# Editing a minibinder against a SpoVT-AbrB domain protein

The target is a bacterial SpoVT-AbrB domain-containing protein.

Target sequence: MSNGAHIGLFTGIHHGKLDEKNRVTIPAAWRFEGGGETSFLAMFHPALGSIVVFPPAMVRRIFDAATQVTVSDPDKMDALRLLGENSVEVACDKAGRITLNEHVVGQAALGRDIVFRGGFTTFQITSVNPPAVDRDSARTLVILRALKELGI

Starting binder: SRPRRLFDRLLARADDMIEEKRREMRREDGEEAEGDEELFASYFTDSDKLFLVAALMAAAQAAEEERRRRQ

In silico complex, binder last:
Amino acid sequence: MSNGAHIGLFTGIHHGKLDEKNRVTIPAAWRFEGGGETSFLAMFHPALGSIVVFPPAMVRRIFDAATQVTVSDPDKMDALRLLGENSVEVACDKAGRITLNEHVVGQAALGRDIVFRGGFTTFQITSVNPPAVDRDSARTLVILRALKELGI
Amino acid sequence: SRPRRLFDRLLARADDMIEEKRREMRREDGEEAEGDEELFASYFTDSDKLFLVAALMAAAQAAEEERRRRQ
């Protein structure tokens, strides 16, 4: 049995369920220790059409980028508000569950059946039939390339 | 004064940002550098990249809003 959360390694594809309280049970191989003292971030990622769960090191990098936004720039401040509205801080409870909010569940169109997809340093939560993502536009491709170095 | 106006503003600014970075790359690295997507990505700061994620969210939410109207 691999203890991937130990070193932050998330591999494989696993199936699960979303319950009526918006909880999902993390695969046993991915369970992280010390739940309440570590901050993971679940965020709907529009370029992937999925919820991405970021470990603390990546959360820190996102926070650092956000602190570079000046309050005198209302468009960037509104962008941070939109990002915050589409994110939820999560911790794994003793039963191995994390609790999502209605908004990210709706953004990813999650039904009762969900899929966990390992991304090595992060993992994704999708429905079994995720919504199509338009990746053909030149704008989308440029944005995806620019985001590569941020790790989002 | 609806979320739609926010989405439109963010998308318009994203377009402007992308075009300005294209012009900057042409000035600094020449027209022959066009097509080097890794070089182009280097012209964006981390806060620019966070803004672009928000722009993608705005586009996705606008598309979802349109889908609901059709029902």

Every structure and every verdict on binding here comes from a computed prediction, not a measurement.

## 1. A54F

The binder's Ala54, on helix 3, rests against the target's Ala79 and Leu83. What happens when an aromatic ring extends this small side chain?

Result: The variant scores level with the starting design, which remains the incumbent. Phe54 meets target Met43 and Leu83, and the binder shifts, gaining contacts through its Phe7 and Asp36 while losing some along helix 3. The gains and losses may cancel.

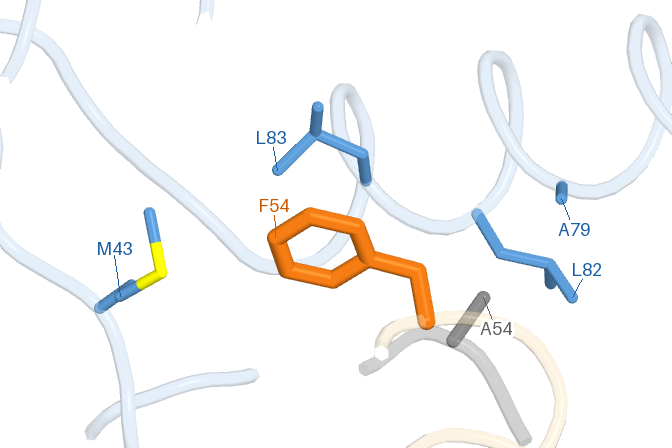
A54F, with the old side chain in gray, the new one in orange, and target Met43, Ala79, Leu82 and Leu83 in blue. Each close-up shows one of several predicted models, with close polar atoms joined by dashes; only those that persist from model to model count as bonds in the text.

## 2. F40E and L50Q

Binder Phe40, on helix 2, grazes target Val142, while Leu50, on helix 3, nestles among target Ile62, Ala65, Ala66 and Leu83. How do polar replacements fare?

Result: The variant scores far below the incumbent, and no reliable complex is predicted. Burying glutamine's amide in a hydrophobic pocket is a likely cost, though F40E may contribute.

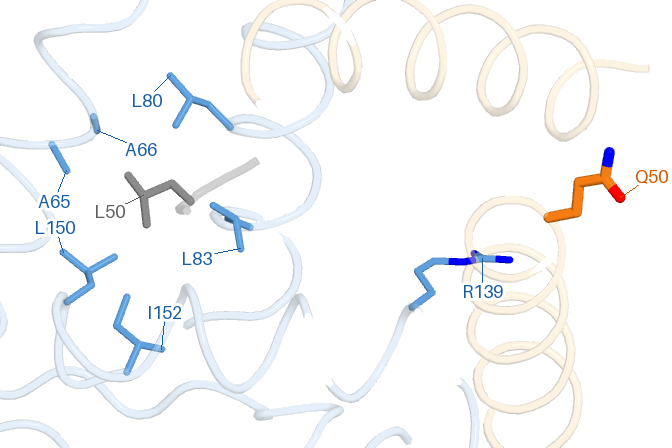
L50Q, overlaid on the incumbent's pose, with target residues including Ala65, Ala66 and Leu83.

## 3. L6G and R13M

On binder helix 1, Leu6 touches target Asp78, and Arg13 forms salt bridges with target Asp73 and Asp75, close to the target's like-charged Lys76. What follows from removing the first side chain and neutralizing the second?

Result: A much weaker binder is expected, and its position on the target is uncertain. The lost charge, the lost packing and glycine's tendency to loosen helices could each play a part.

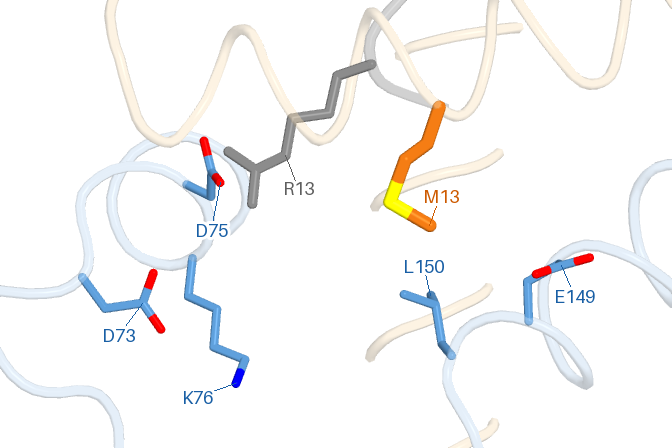
R13M, with target residues including Asp73, Asp75 and Lys76.

## 4. R13M

What if the binder keeps Leu6, and only Arg13, the partner of target Asp73 and Asp75, changes?

Result: This variant also scores far below the incumbent and has no dependable placement. R13M is thus damaging by itself, probably because methionine offers a long side chain but no positive charge for the aspartates.

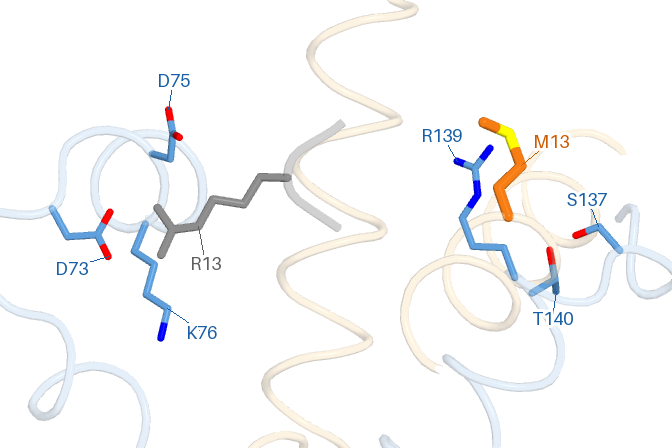
R13M, superimposed on the incumbent's pose, with target residues including Asp73, Asp75 and Lys76.

## 5. L52A and A54S

On binder helix 3, Leu52 lies against target Ile143, and Ala54 against target Ala79 and Leu83. What comes of shortening one and giving the other a hydroxyl?

Result: The variant is expected to be a far weaker binder, with no trustworthy model of the complex. Both edits make the helix less hydrophobic where it meets nonpolar target residues, so either could be responsible.

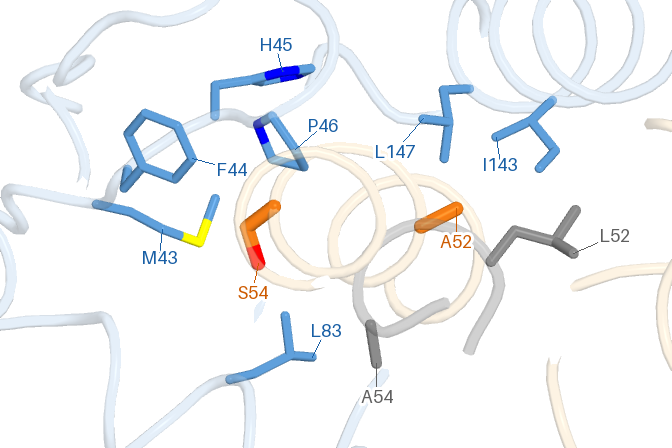
A54S and L52A, overlaid on the incumbent's pose, with target residues including Leu83, Ile143 and Leu147.

## 6. S47E and V53M

Binder Ser47, near the start of helix 3, hydrogen-bonds to target Lys76. Further along, Val53 contacts target Leu83, Leu147 and Ile152. How do longer side chains fare at both sites?

Result: The variant scores far above the incumbent and replaces it, so both edits carry forward. Glu47 forms a salt bridge with target Lys76 and lies against Gln68 and Val69. Met53 keeps target Leu83 and reaches Met43 and His45. The charge pair and methionine's flexible reach are both plausible benefits, but their shares cannot be separated.

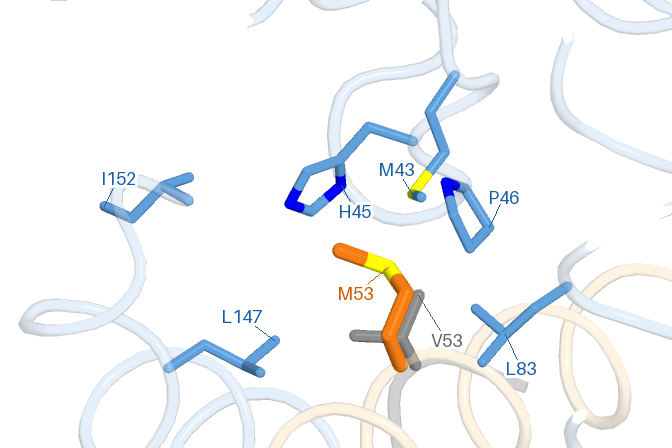
V53M, with target Met43, His45, Pro46, Leu83, Leu147 and Ile152.

## 7. A33V and M57R

Ala33, in a binder loop, makes no consistent contact with the target. Met57, on helix 3, sits among target Met43, Pro46, Leu82, Leu83 and Asn86. What do valine and arginine do in their places?

Result: The score falls far below the incumbent's, and the binder cannot be placed with confidence. A charge entering Met57's mostly nonpolar surroundings is the likelier cause, although A33V is not tested alone.

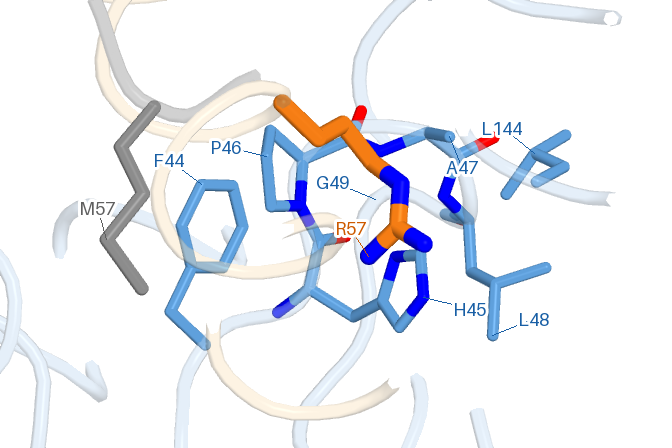
M57R, superimposed on the incumbent's pose, with target residues including Phe44, His45 and Pro46.

## 8. L11A

Leu11, on binder helix 1, leans on target Arg139. What is the effect of trimming it to a methyl group?

Result: A stronger binder is expected, and L11A joins the incumbent. Ala11 still touches Arg139, while binder Leu6 gains contact with target Leu82, and binder Met53 with target Pro46. Less bulk may let the helices settle more comfortably.

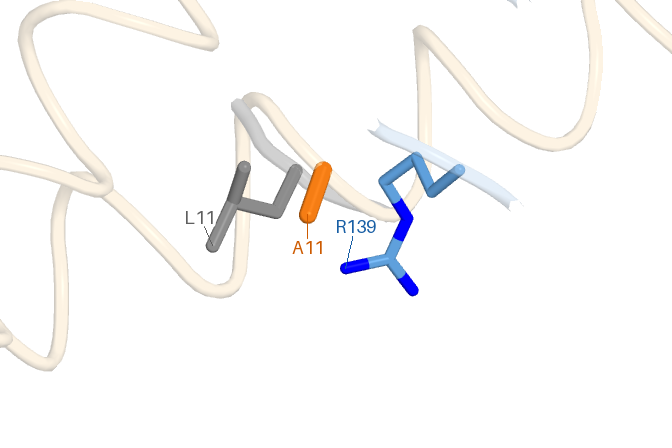
L11A, with target Arg139.

## 9. R9Y and A41E

The binder's Arg9, on helix 1, forms salt bridges with target Asp75 and Asp78. Its Ala41, on helix 2, touches target Glu149. What happens when one loses a charge and the other gains one?

Result: The pair scores far below the incumbent, leaving no reliable binding arrangement. Tyrosine cannot replace the salt bridges, and Glu41 could repel target Glu149. Either might explain the drop.

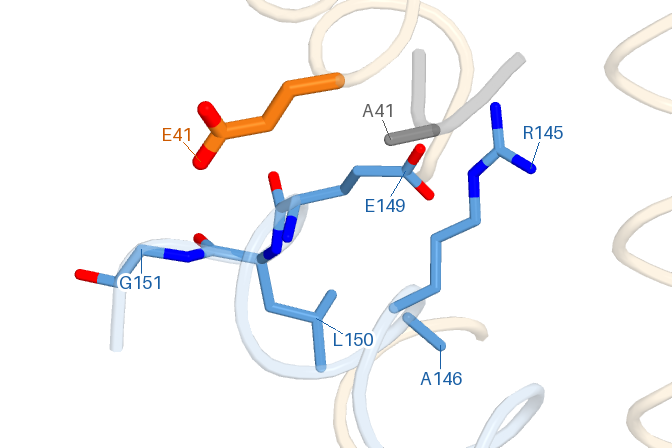
A41E, with target residues including Arg145, Ala146 and Glu149.

## 10. I18W and A54T

Binder Ile18, on helix 1, contacts target Val142, and binder Ala54 faces target Ala79 and Leu83. How does enlarging both affect the design?

Result: This variant is expected to be a much weaker binder. Trp18 meets target Ala146 and Glu149 instead, while Thr54 keeps alanine's neighbors. Binder Phe51 loses target Asp75, and binder Leu52 loses target Ile143. Tryptophan's bulk or threonine's polar, branched side chain may disturb the seating of helix 3.

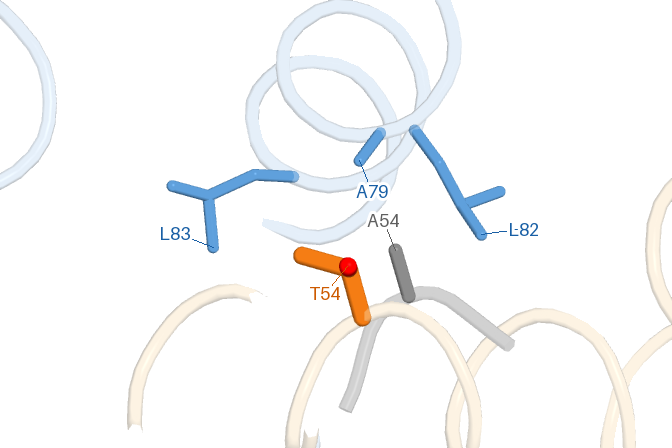
A54T, with target Ala79, Leu82 and Leu83.

## 11. F40L and A55V

In the incumbent, Phe40 rests on target Val142, while Ala55, on helix 3, has no regular partner on the target. What comes of shrinking the first and enlarging the second?

Result: The variant scores above the incumbent and takes over, with both edits retained. Val55 reaches target Ile143, and Leu40 only brushes Val142. Binder Phe44 now contacts that valine, and binder Glu38 and Ala41 engage target Arg145, though Arg13 and Met53 of the binder give up some packing. A closer fit along this target helix may explain the gain, which belongs to the two edits together.

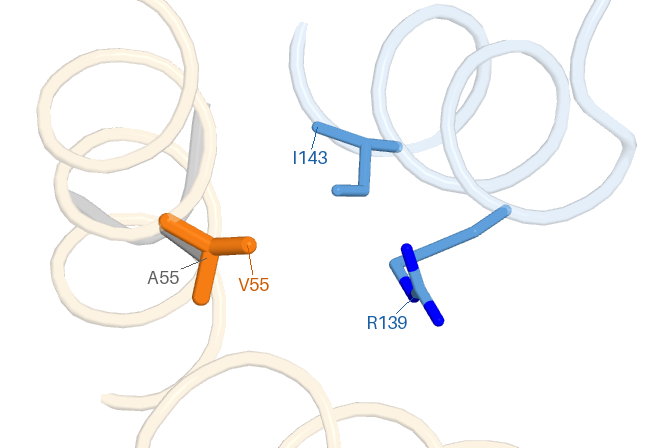
A55V, with target Arg139 and Ile143.

## 12. E37W and L52S

Glu37, on binder helix 2, forms a salt bridge with target Arg145, and binder Leu52 covers target Ile143. What if the acid becomes aromatic and the leucine small and polar?

Result: A far weaker binder is expected. Neither new residue holds a consistent target contact, the binder shifts, and its Val55 also leaves Ile143. Losing the charge pair, the hydrophobic cover or both probably loosens this side of the interface.

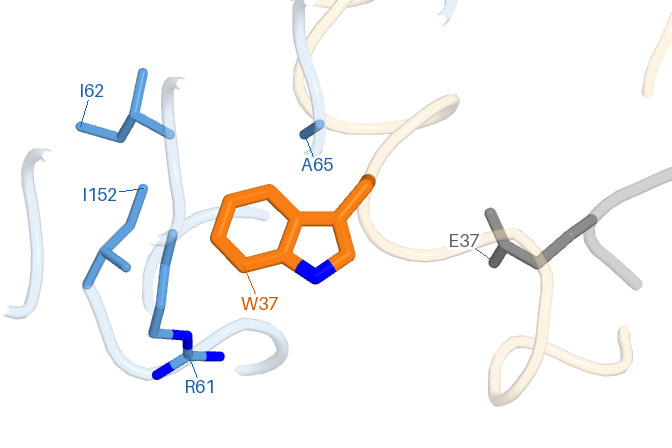
E37W, with the old binder overlaid on the new pose, and target Arg61, Ile62, Ala65 and Ile152.

## 13. A54I

Binder Ala54 now sits against target Ala79 and Leu82. How does isoleucine, larger but still nonpolar, fare here?

Result: It scores far below the incumbent. Ile54 adds target Leu83 to those neighbors, but contacts elsewhere disappear, including binder Leu50 with target Ile62 and binder Glu38 with target Arg145. Size alone seems an incomplete explanation, since phenylalanine is tolerated in the starting design with a shift in pose. Branching next to the backbone, which threonine shares, may fit poorly at this site.

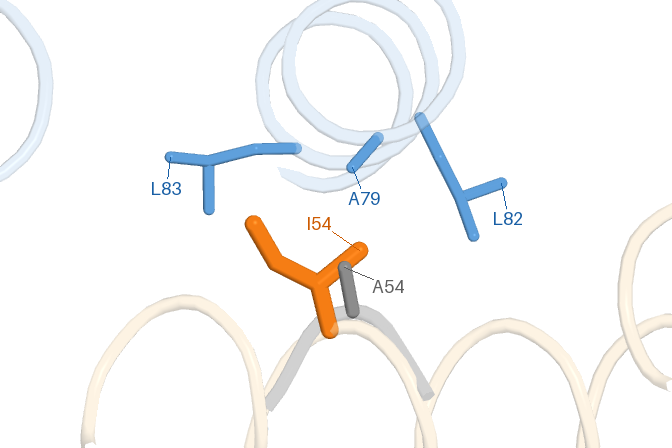
A54I, with target Ala79, Leu82 and Leu83.

## 14. R22Y and F51W

Arg22, on binder helix 1, only skims target Val142. Phe51, on helix 3, lies across target Asp75, Lys76 and Ala79. What do tyrosine and tryptophan change?

Result: The variant is expected to be a weaker binder than the incumbent. Both new residues keep the old partners, but binder Phe44, Glu47 and Ala54 each lose some packing. The larger ring at 51 may nudge its neighbors away, though an effect of R22Y cannot be excluded.

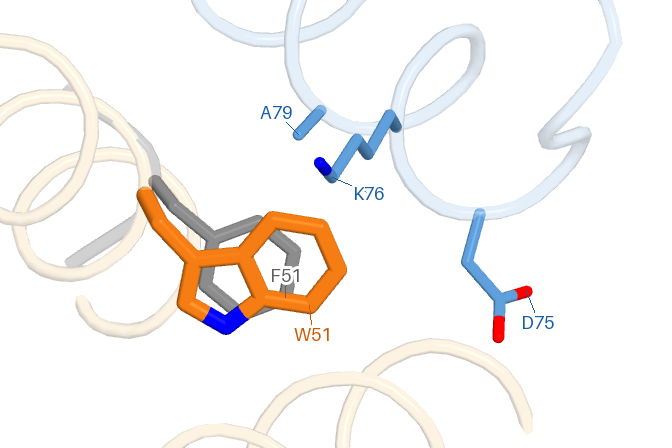
F51W, with target Asp75, Lys76 and Ala79.

## 15. E38D and E64A

Glu38, on binder helix 2, pairs with target Arg145 and Lys148, while Glu64, on helix 3, has only a glancing contact with target Gln107. What follows from shortening one acid and removing the other?

Result: The score is essentially unchanged, and the incumbent stays. Asp38 keeps only the salt bridge to Arg145, and Ala64 has no stable target contact. The bridge to Lys148 and the acid at 64 appear dispensable.

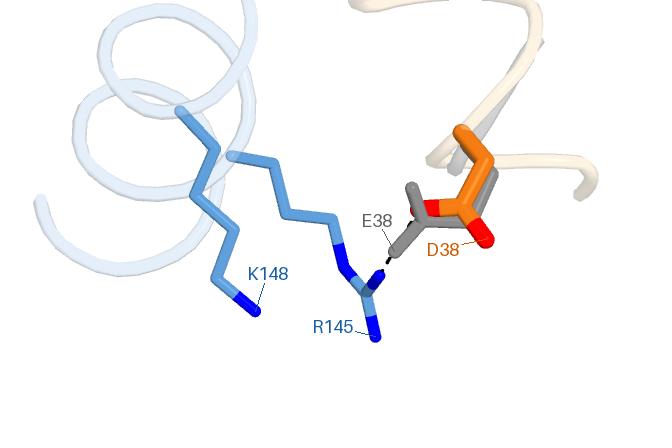
E38D, with target Arg145 and Lys148.

## 16. K49F

Lys49, on binder helix 3, runs along target Ala146, Leu147 and Leu150, with its charge near the target's positive Arg61. How does an uncharged ring compare?

Result: The variant scores below the incumbent. Phe49 contacts target Leu150 and Ile152, and the binder moves, losing contacts with target Val142 and Arg145. A rigid ring may suit this space less well than a flexible chain, outweighing any relief from repulsion.

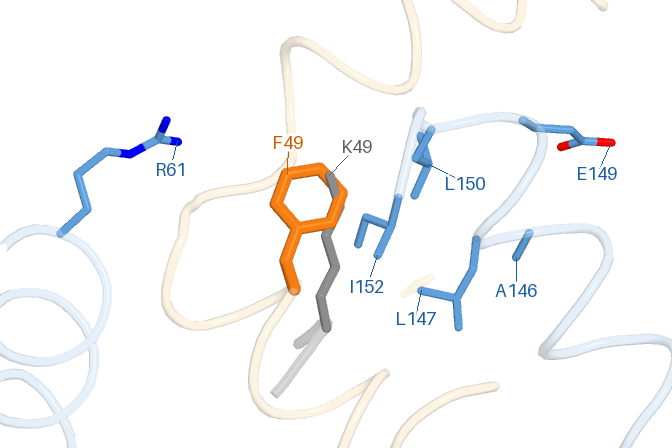
K49F, with target Arg61, Ala146, Leu147, Glu149, Leu150 and Ile152.

## 17. R9L and R13P

Binder Arg9 and Arg13 together form salt bridges to target Asp73, Asp75 and Asp78. What happens with leucine and proline in their places?

Result: The variant is expected to be a much weaker binder, and no convincing complex emerges. This fits the earlier arginine replacements. Neither new residue can pair with an aspartate, and proline may also distort helix 1.

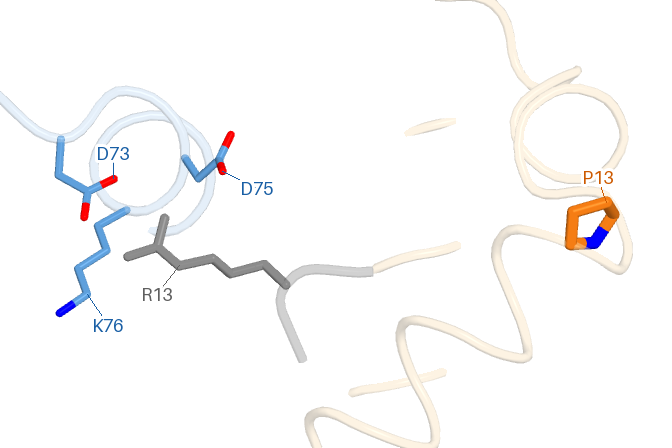
R13P, overlaid on the incumbent's pose, with target Asp73, Asp75 and Lys76.

## 18. E37D and K49L

Binder Glu37 pairs with target Arg145, and binder Lys49 lines target Ala146, Leu147 and Leu150. How do a shorter acid and a leucine compare?

Result: The variant scores on a par with the incumbent, which is kept. Asp37 preserves the salt bridge, and Leu49 retains lysine's packing partners and adds target Glu149. Other contacts come and go. Position 49 seems to depend more on nonpolar reach than on charge.

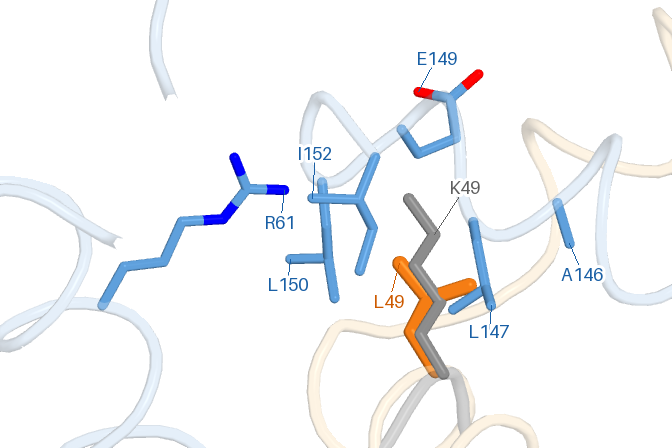
K49L, with target Arg61, Ala146, Leu147, Glu149, Leu150 and Ile152.

## 19. L6Y and K49T

Binder Leu6 touches target Asp78 and Leu82, while binder Lys49 still lies along target Ala146, Leu147 and Leu150. What do hydroxyl-bearing side chains do at these sites?

Result: The score lands far below the incumbent's. Tyr6 turns to target Arg81 and hydrogen-bonds with it, Thr49 keeps lysine's packing partners, and binder Val55 loses target Ile143. Lost hydrophobic packing or threonine's low helix preference may matter, but the contacts do not single out a cause.

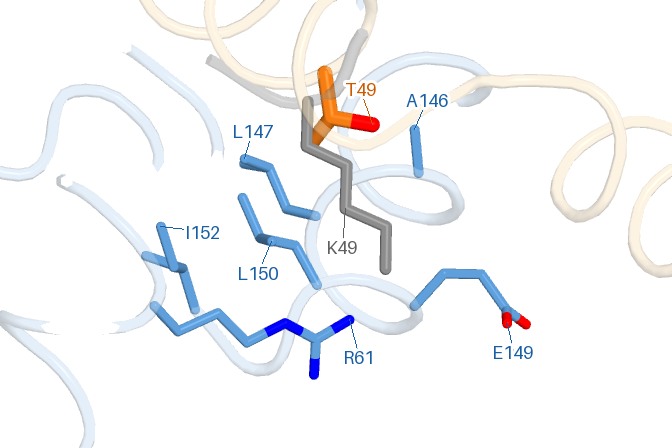
K49T, with target Arg61, Ala146, Leu147, Glu149, Leu150 and Ile152.

## The best design

Variant 11 is the best overall. It carries L11A, F40L, S47E, V53M and A55V, has a confidently predicted interface, and scores far above the starting design.

Its sequence: SRPRRLFDRLAARADDMIEEKRREMRREDGEEAEGDEELLASYFTDEDKLFLMAVLMAAAQAAEEERRRRQ

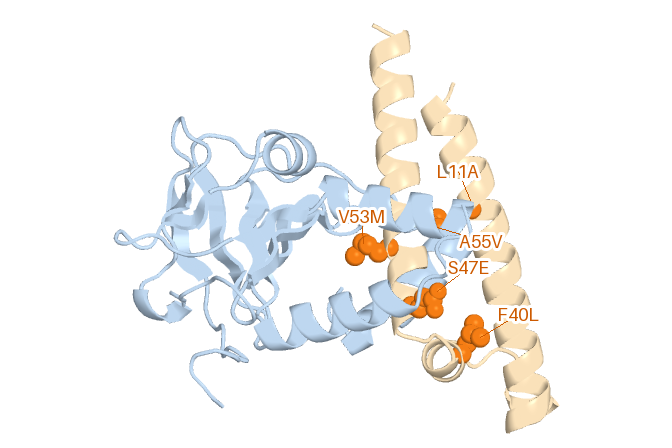
The whole final complex, with the target in pale blue, the binder in pale orange, and the side chains that differ from the start as orange spheres.

## What this target wants from a binder

The predictions favor a hydrophobic helix 3 at the center of the interface. Binder Leu50 fills the pocket of target Ile62, Ala65, Ala66 and Leu83, and binder Phe51 covers target Lys76 and Ala79. The binder's Met53 and Met57 reach toward target Met43, His45 and Pro46, while its Leu52, Val55 and Leu56 gather around target Ile143. Alanine is favored over leucine at binder position 11, and nothing tried improves on alanine at 54. At 49, lysine or leucine appears to suit better than a ring.

Around this core, the predictions favor complementary charges. Binder Arg9 and Arg13 face the target's Asp73, Asp75 and Asp78, with the clearest evidence for Arg13. Binder Glu47 pairs with target Lys76, and acids of either length at 37 and 38 can pair with target Arg145.

Single edits argue against neutralizing Arg13, placing isoleucine at 54 or placing phenylalanine at 49. Paired edits suggest, less firmly, avoiding polar or charged residues at 50, 52, 54 and 57, tryptophan at 18, 37 or 51, and an acid at 41. An added contact is worth little in these predictions if the rest of the interface loses its fit.